Side chain choices for a minibinder against UPF0102 protein GFO_3098

The site on UPF0102 protein GFO_3098, from Christiangramia forsetii, poses a mixed chemical problem. It combines a helical face, an exposed strand and a loop rich in aromatic rings, with acidic side chains scattered among them. A binder has to cover the greasy parts without stripping water from charged groups that it cannot pair.

The target sequence: MAEHNELGKKGEELAVEYLRLKEYEILELNYRYQKAEVDIIAKRGNTLIAAEVKTRSTPEFGNPQDFVKPKQIQQLVKAVNHYVEEGELDVEVRFDIIAIIKNKAGTKIEHIQDAFFYF

The starting design, a helical minibinder of 88 residues: MKERFEKVLKKFFDIFDEAWEAYLKYEKTGDAEELLRKRKELYEKMVKIYKENKDLPKWYLRMLKKILSLFRRGVEKFEKKDEEEKKQ

Here is the predicted structure of the unmutated complex.
């Protein structure tokens, strides 16, 4: 297994594995539309999620900087809307954060559903 | 209809930008009551815009309603945090 030692890329791979274990079907990785990029588009039942992956080596989550900022949310909404329209999908859309702490002690994954909270 | 949706979406995210500016001011002042007041005001503005555009196609309305729900939940989460800090 060849790894490139980028924490962010490893975090996205772990998020995909986590989602598959939770029975999500992965539809897109790094989906782009205009200026927008969505880390993961996945589906389980009638729910389509757009997930942002946040990767850290330390356990501090829940602070404002851990969430997606308004400008990024706007871009995610534009991208997901385009994806759903092109596929003519009749789904319920949810925006999630998959927060990953990975270090030598192990991996902790927190799936924060409906999570585009900001102050 | 897509252009109209995108204009409404921009109005929603201009409101998100105002909420972010209010948060930055709160970081400098510590005035949690003003931040909460401003966010509730902005939420009501979003609700009005949503209601004014209920003639949009169903998919666009579901997306706008999801965004509105995200904003509301952010206000509620902050309100709970502020109430807990006052009890200490």
């Amino acid at each position: 297994m060849a790894e490139h030692n980028e924490l962010g890329k490893k975090g996205e791979e772990l998020a995909v594995e986590y989602l598959r274990l939770k029975e999500y079907e992965i539809l897109e990785l790094n989906y782009r539309y205009q200026k927008a990029e969505v880390d993961i588009i996945a589906k389980r039942g009638n729910t389509l999620i757009a997930a942002e992956v946040k990767t850290r080596s330390t356990p501090e989550f829940g602070n404002p900087q851990d969430f997606v900022k308004p400008k990024q949310i706007q871009q995610l909404v534009k991208a997901v809307n385009h994806y759903v329209e092109e596929g003519e999908l009749d789904v319920e859309v949810r925006f999630d954060i998959i927060a990953i702490i990975k270090n030598k002690a192990g991996t902790k994954i927190e799936h924060i559903q409906d999570a585009f909270f900001y102050f | 209809m897509k252009e109209r949706f995108e204009k409404v979406l921009k109005k929603f995210f201009d409101i998100f930008d105002e909420a972010w500016e209010a948060y930055l001011k709160y970081e400098k002042t510590g005035d949690a009551e003003e931040l909460l007041r401003k966010r509730k005001e902005l939420y009501e503005k979003m609700v009005k815009i949503y209601k004014e555009n209920k003639d949009l196609p169903k998919w666009y309305l579901r997306m706008l309603k999801k965004i509105l729900s995200l904003f509301r939940r952010g206000v509620e989460k902050f309100e709970k945090k502020d109430e807990e800090e006052k009890k200490q």

Every structure and effect described here was computed, not measured. Each mutant was made from the best design so far and compared with it.

Phe13→Ala with Phe16→Asp was predicted to be detrimental to binding. In the binder's first helix, Phe13 had rested against target Gln74 and Val77, while Phe16 had grazed target Pro70. The mutant could not be placed reliably, so its contacts are unknown. Loss of nonpolar surface is a plausible cause, though neither edit was isolated.

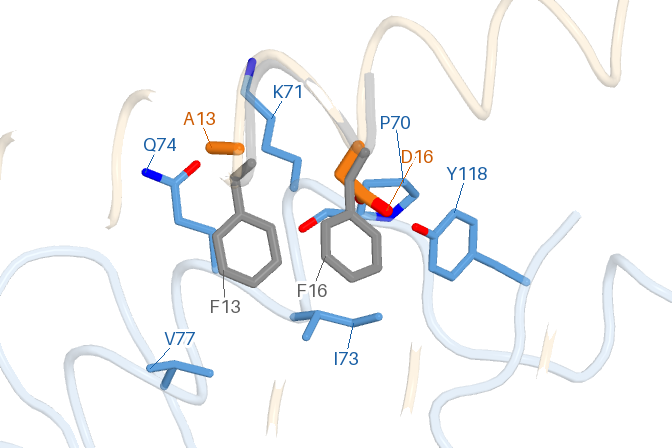
Phe13→Ala and Phe16→Asp laid onto the earlier pose near target Pro70, Gln74 and Val77, with old side chains gray, new ones orange and target residues blue. Dashes in these pictures mark polar contacts in a single prediction; the text counts only contacts that most of the models share.

Carrying Phe13→Ile and Tyr23→Phe, the modelled complex appeared about as stable as the starting one, which was retained. Ile13 still met target Gln74 and exchanged Val77 for Pro70 and Ile73. Further along the first helix, the ring at 23 moved from target Phe119 to Pro64 and Tyr118. Both replacements were nonpolar and seemingly found equivalent packing.

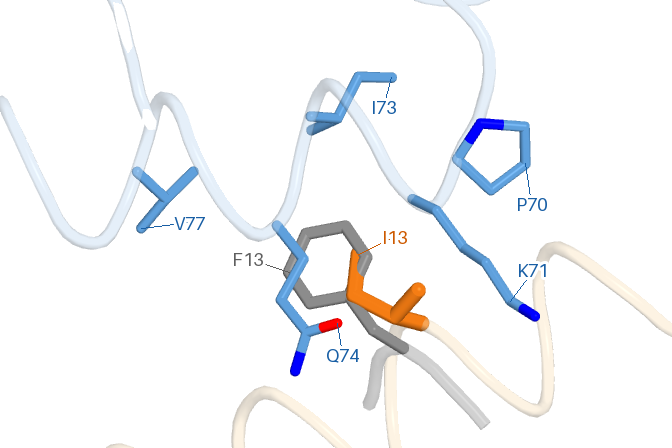
Phe13→Ile beside target Pro70, Ile73, Gln74 and Val77.

With Glu27→Lys and Lys66→Arg, the binder was predicted to bind far more tightly, and both edits were carried forward. Glu27, in the first helix, had lacked a steady partner, whereas Lys27 formed a salt bridge with target Asp66. In the third helix, Lys66 had bonded to target Asp114 and the Val93 backbone. Arg66 instead engaged target Asn81 and Glu85 as the binder shifted. Better pairing with the acidic surface probably helped, but the credit cannot be divided.

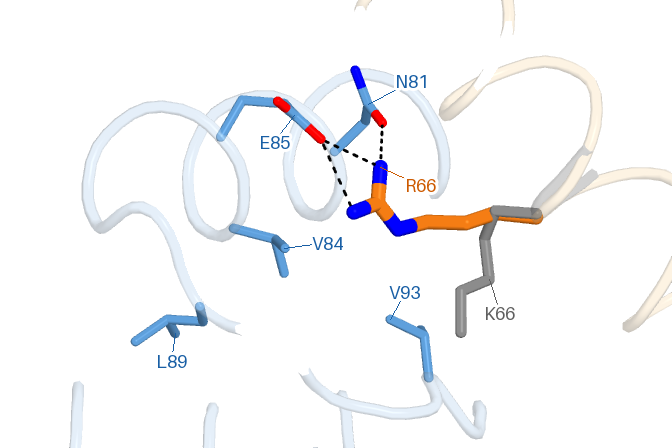
Lys66→Arg near target Asn81, Glu85 and Val93, with the old binder laid onto the new pose.

Asp17→Asn with Leu70→Glu appeared strongly detrimental to predicted binding. Position 17 only skimmed the target before and after. Leu70, in the third helix, had lain against target Phe95 and Phe117. Glu70 still reached the latter, but brought its negative charge close to target Asp114, and the pose moved. Repulsion and poorer hydrophobic packing are the likelier explanation.

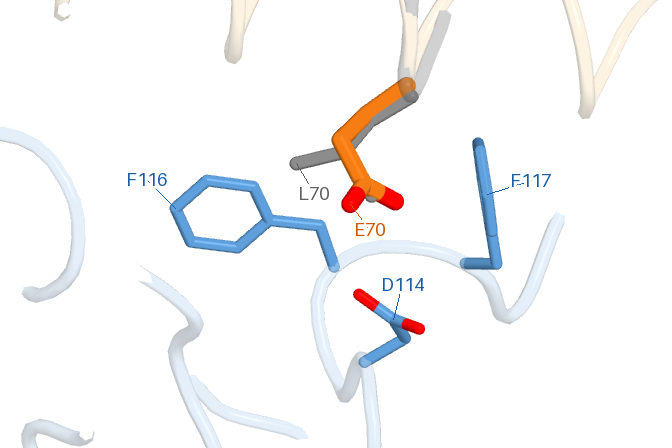
Leu70→Glu near target Asp114, Phe116 and Phe117, with the old binder laid onto the new pose.

Carrying Leu70→Tyr and Arg73→Met, the complex was computed to be much less stable. Tyr70 hydrogen bonded to target Asp114 but gave up target Phe95. One turn along, Arg73 had held target Asp114 and the Val93 backbone, while Met73 found no lasting partner in the shifted pose. A hydroxyl may be a poor substitute for that charged anchor, although either edit could have done the damage.

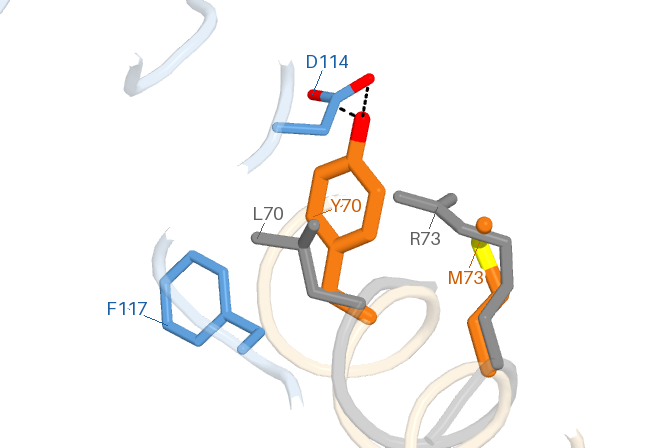
Leu70→Tyr and Arg73→Met near target Asp114 and Phe117, with the old binder laid onto the new pose.

With Arg62→Tyr, the binder was expected to bind far less tightly. This third-helix arginine had formed a salt bridge with target Glu85, and the tyrosine made no steady contact. The binder also shifted, separating its Tyr23 and Lys27 from target Asp66. This suggests that a charge pair can help position distant parts of an interface.

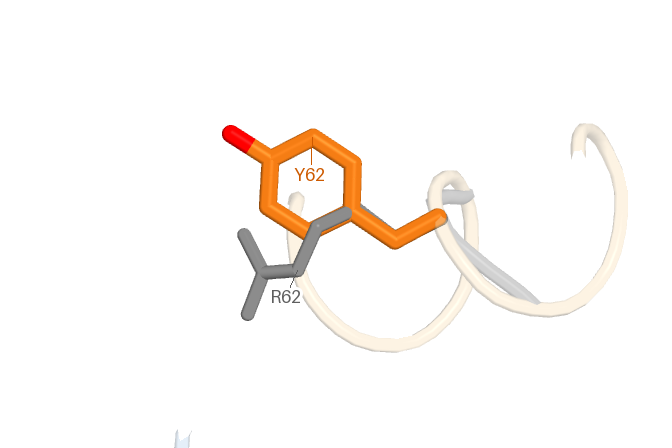
Arg62→Tyr, with the old binder laid onto the new pose and no target residue close enough to draw.

Tyr23→Arg appeared inconsequential for predicted binding and was not kept. Tyrosine had hydrogen bonded to target Asn63 and Asp66 and leaned on Phe119. Arginine replaced all this with a salt bridge to target Asp66, apparently an even trade.

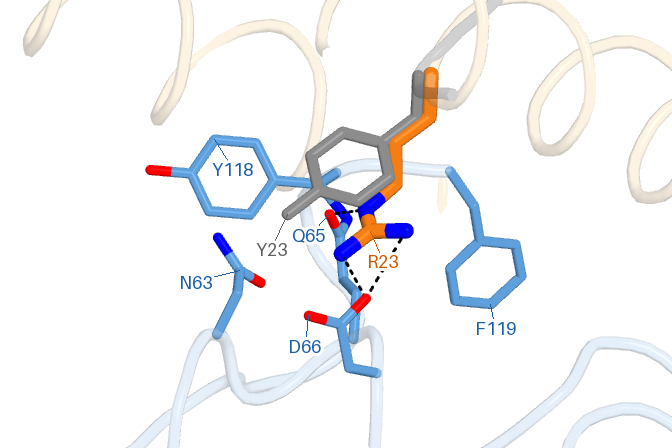
Tyr23→Arg beside target Asn63, Asp66 and Phe119.

Carrying Asp82→Val, the modelled complex appeared more stable, and this became the best design so far. Neither side chain, late in the third helix, made steady contact with the target. Binder Tyr23 gained packing against target Gln65, but the contacts do not really explain the result. Removing a negative charge from the partner of an acidic site is one possible reason.

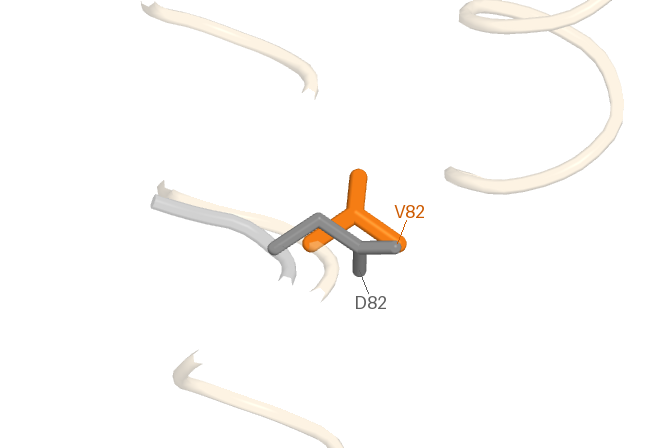
Asp82→Val, with no target residue close enough to draw.

With Phe13→Tyr, the binder was predicted to bind less tightly. Phenylalanine had lain against target Gln74 and Lys78, and tyrosine kept only Gln74. The carbon stems of such polar residues offer nonpolar surface, and the added hydroxyl may have sat poorly against them.

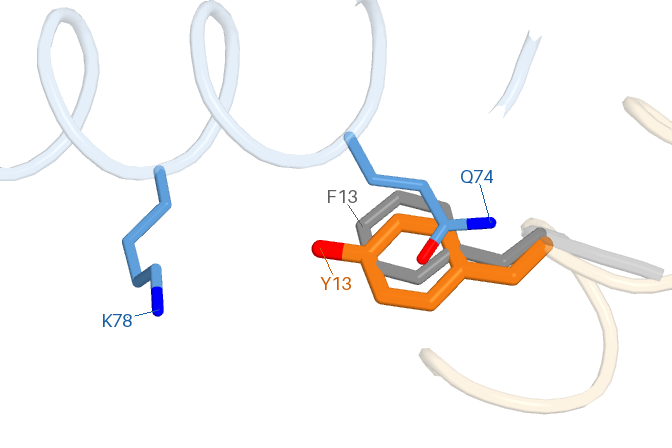
Phe13→Tyr beside target Gln74 and Lys78.

Ile67→Phe was computed to be highly detrimental to binding. Both side chains reached target Val77 from the third helix, but in the mutant, binder Phe13 lost target Lys78 and binder Phe16 lost target Ile73 and Gln74. The larger ring probably acted as a wedge, disturbing the neighbouring helix's fit.

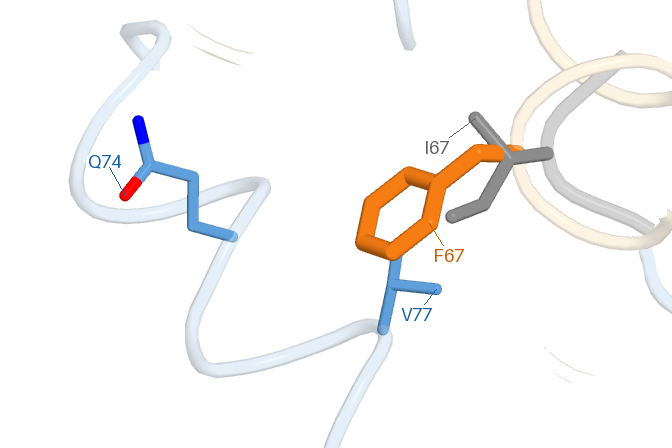
Ile67→Phe beside target Gln74 and Val77.

Carrying Arg39→Leu and Met63→Leu, the predicted complex appeared far less stable. From the second helix, Arg39 had hydrogen bonded to the backbone of target Phe117, Tyr118 and Phe119, whereas Leu39 merely rested on the last of these. In the third helix, Met63 had spanned target Lys78 and Asn81, and the shorter, branched leucine reached only Asn81. This mutant alone could not show which loss mattered.

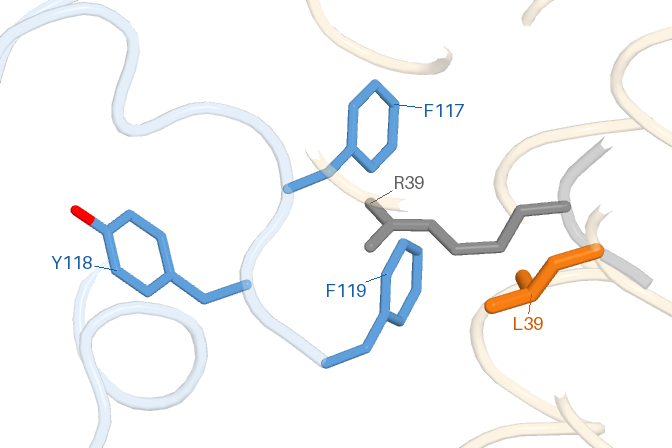
Arg39→Leu beside target Phe117, Tyr118 and Phe119.

With Trp59→Lys and Gly74→Ala, the binder was predicted to bind more tightly, and both third-helix edits were kept. Position 59 only brushed target Glu85 either way, though lysine offers a complementary charge. Ala74 settled against target Phe117, which glycine had hardly reached. Alanine also favors a helix more than glycine does, so packing, helix stability and charge could all have contributed.

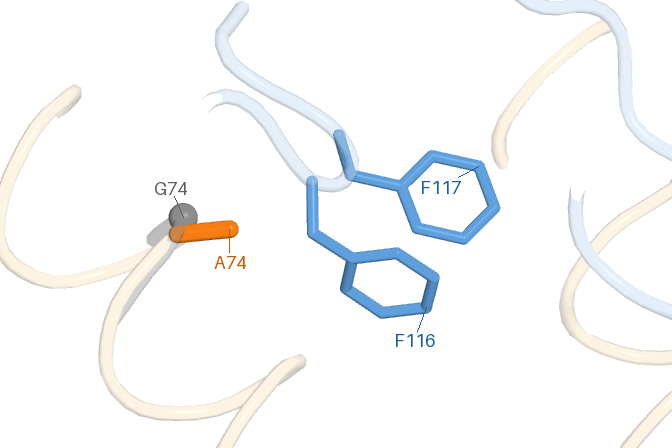
Gly74→Ala beside target Phe116 and Phe117.

Phe71→Val with Phe78→Tyr made little difference to computed binding, and the pair was left behind. In the third helix, position 71 switched from target Phe117 to Phe119, while position 78 largely withdrew from that ring. Binder Ile15 also picked up target Phe119, so the aromatic loop may have compensated by changing partners.

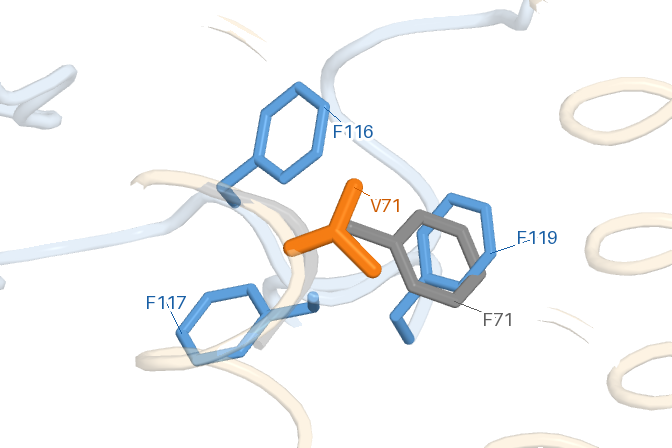
Phe71→Val beside target Phe116, Phe117 and Phe119.

Carrying Arg39→Glu, the modelled complex appeared about as stable as the best design so far. Glutamate lost the backbone hydrogen bond and packing at target Phe117 but stayed against Phe119, which binder Ala74 now also reached. Tolerance of a charge reversal suggests that Arg39 was dispensable. It also casts suspicion on Met63→Leu in the earlier pair, although the background had since changed.

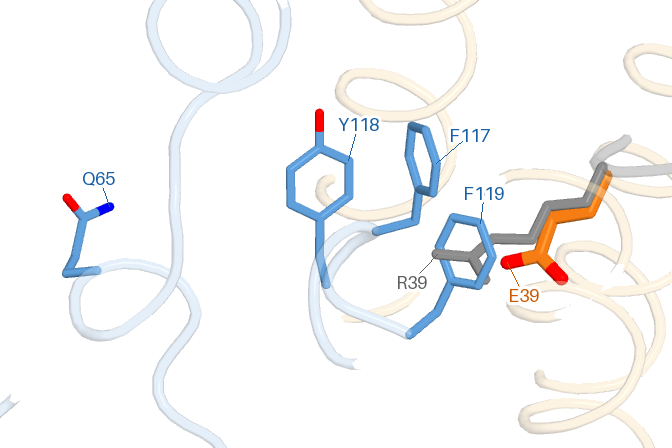
Arg39→Glu beside target Gln65, Phe117, Tyr118 and Phe119.

With Tyr23→Arg and Met63→Phe, the binder was expected to bind about as tightly, and neither edit was adopted. Arg23 traded tyrosine's contacts for a bond to the target Tyr118 backbone and a salt bridge with target Asp66, which binder Lys27 relinquished. Phe63 preserved methionine's contacts with target Lys78 and Asn81 and took over target Val77 from binder Ile67. The new side chains seem mostly to have inherited their neighbours' jobs.

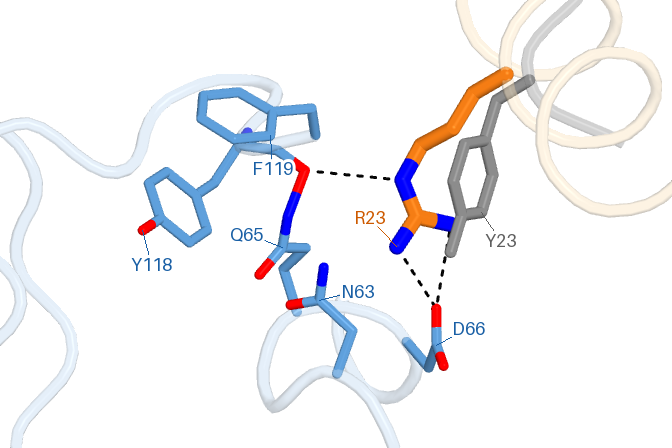
Tyr23→Arg beside target Asn63, Asp66 and Tyr118.

Leu35→Tyr with Arg66→Tyr appeared severely detrimental to predicted binding. Position 35, in the second helix, stayed at the fringe of target Phe119. Tyr66 abandoned target Asn81 and Glu85 for the strand from Val93 to Phe95, where it packed and bonded to backbone. The pose shifted, and binder Tyr23 lost target Asn63 and Asp66. The new strand contacts probably could not repay those losses, though the edits were not separated.

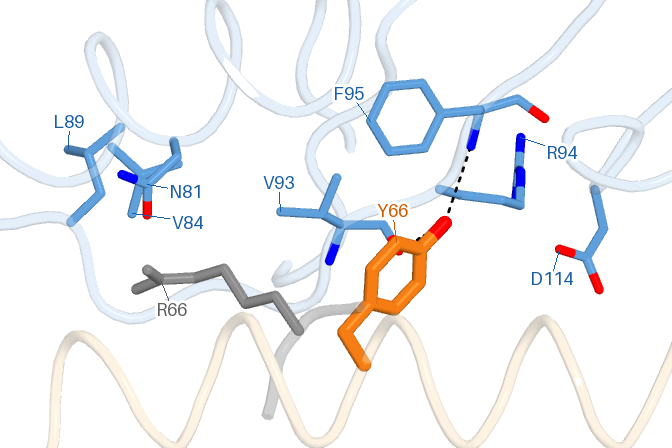
Arg66→Tyr near target Asn81, Val93, Arg94 and Phe95, with the old binder laid onto the new pose.

Carrying Ala19→Val and Arg39→Ala, the complex was computed to be about equally stable, so nothing was carried forward. Ala39 had no steady hold on the target's aromatic loop, while Val19, in the first helix, kept target Phe117 and added Phe119. Valine may have compensated, but the result also fits a modest role for Arg39.

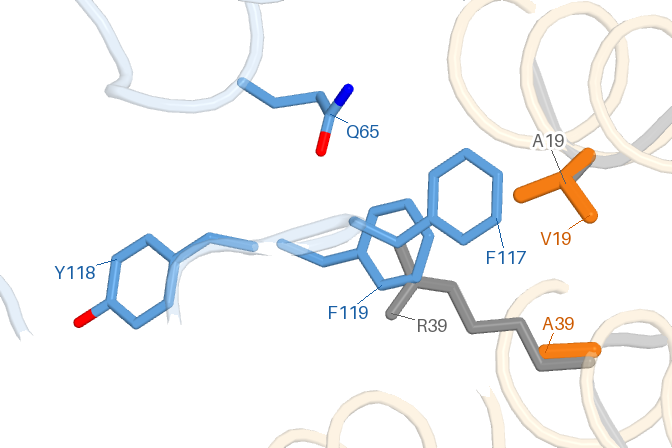
Ala19→Val and Arg39→Ala near target Phe117, Tyr118 and Phe119.

With Phe13→His and Trp20→Leu, the binder was predicted to bind less tightly. His13 gained a hydrogen bond to target Gln74 but lost Lys78. Trp20, also in the first helix, had covered target Gln65, Lys69 and Pro70, whereas leucine met Pro70 and Phe119. Binder Tyr23 lost its hydrogen bonds too. Added polarity at 13, reduced coverage at 20, or both could be responsible.

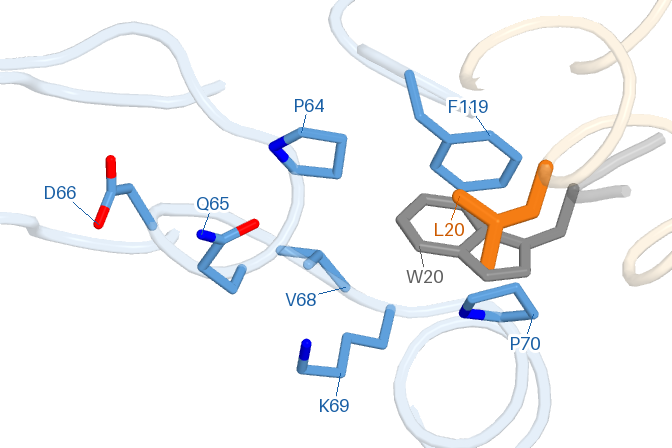
Trp20→Leu near target Gln65, Lys69, Pro70 and Phe119.

Phe71→Ile appeared inconsequential for modelled binding and was not retained. Isoleucine exchanged target Phe117 for Phe116 and Phe119, and binder Ala19, Arg39 and Ala74 gained contacts along the same loop. As with valine, a branched nonpolar side chain seemed an adequate substitute for the ring.

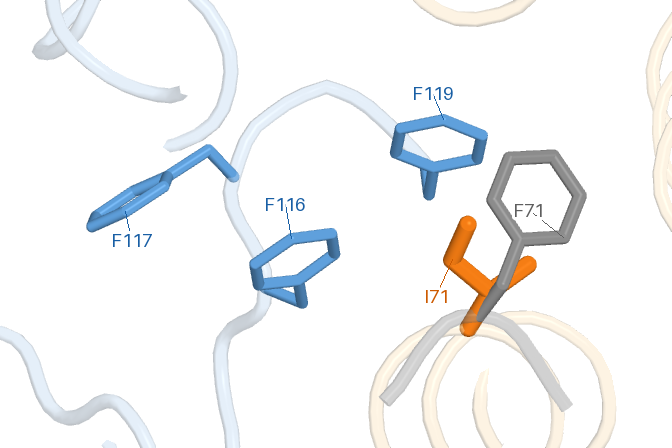
Phe71→Ile beside target Phe116, Phe117 and Phe119.

The best design overall carried Glu27→Lys, Trp59→Lys, Lys66→Arg, Gly74→Ala and Asp82→Val. It was predicted to bind far better than the starting design, with a confidently modelled interface.

Its sequence: MKERFEKVLKKFFDIFDEAWEAYLKYKKTGDAEELLRKRKELYEKMVKIYKENKDLPKKYLRMLKRILSLFRRAVEKFEKKVEEEKKQ

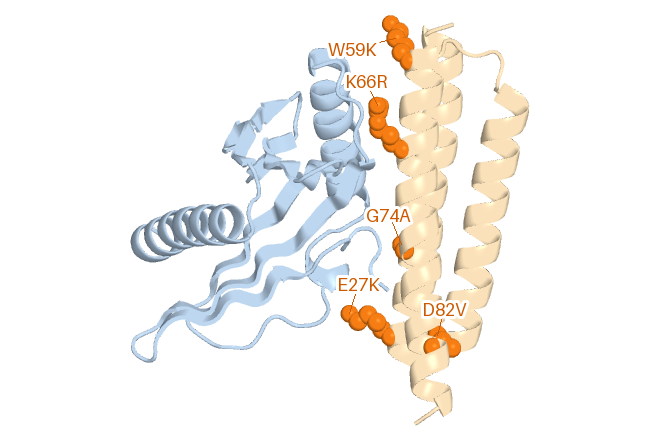
The whole final complex, with the target pale blue, the binder pale orange and side chains that differ from the start as orange spheres.

For this target, the predictions favor a nonpolar centre bordered by positive charges. Binder Lys27 paired with target Asp66, binder Arg62 and Arg66 with target Glu85, and binder Arg73 with target Glu92 and Asp114. The evidence is cleanest for Arg62, since the others changed only alongside a second edit. At binder position 23, either tyrosine or arginine could serve target Asp66.

In the centre, the predictions favor a fully nonpolar side chain at binder position 13, isoleucine over phenylalanine at 67 and, on evidence from paired edits, Phe16, Trp20, Leu70 and methionine or phenylalanine at 63. Facing the target's aromatic loop, alanine suited binder position 74, while 71 accepted several nonpolar shapes and 39 tolerated very different side chains. They argue against polar groups at 13, extra bulk at 67, an acid beside target Asp114, and tyrosine in place of the arginines that hold target Glu85.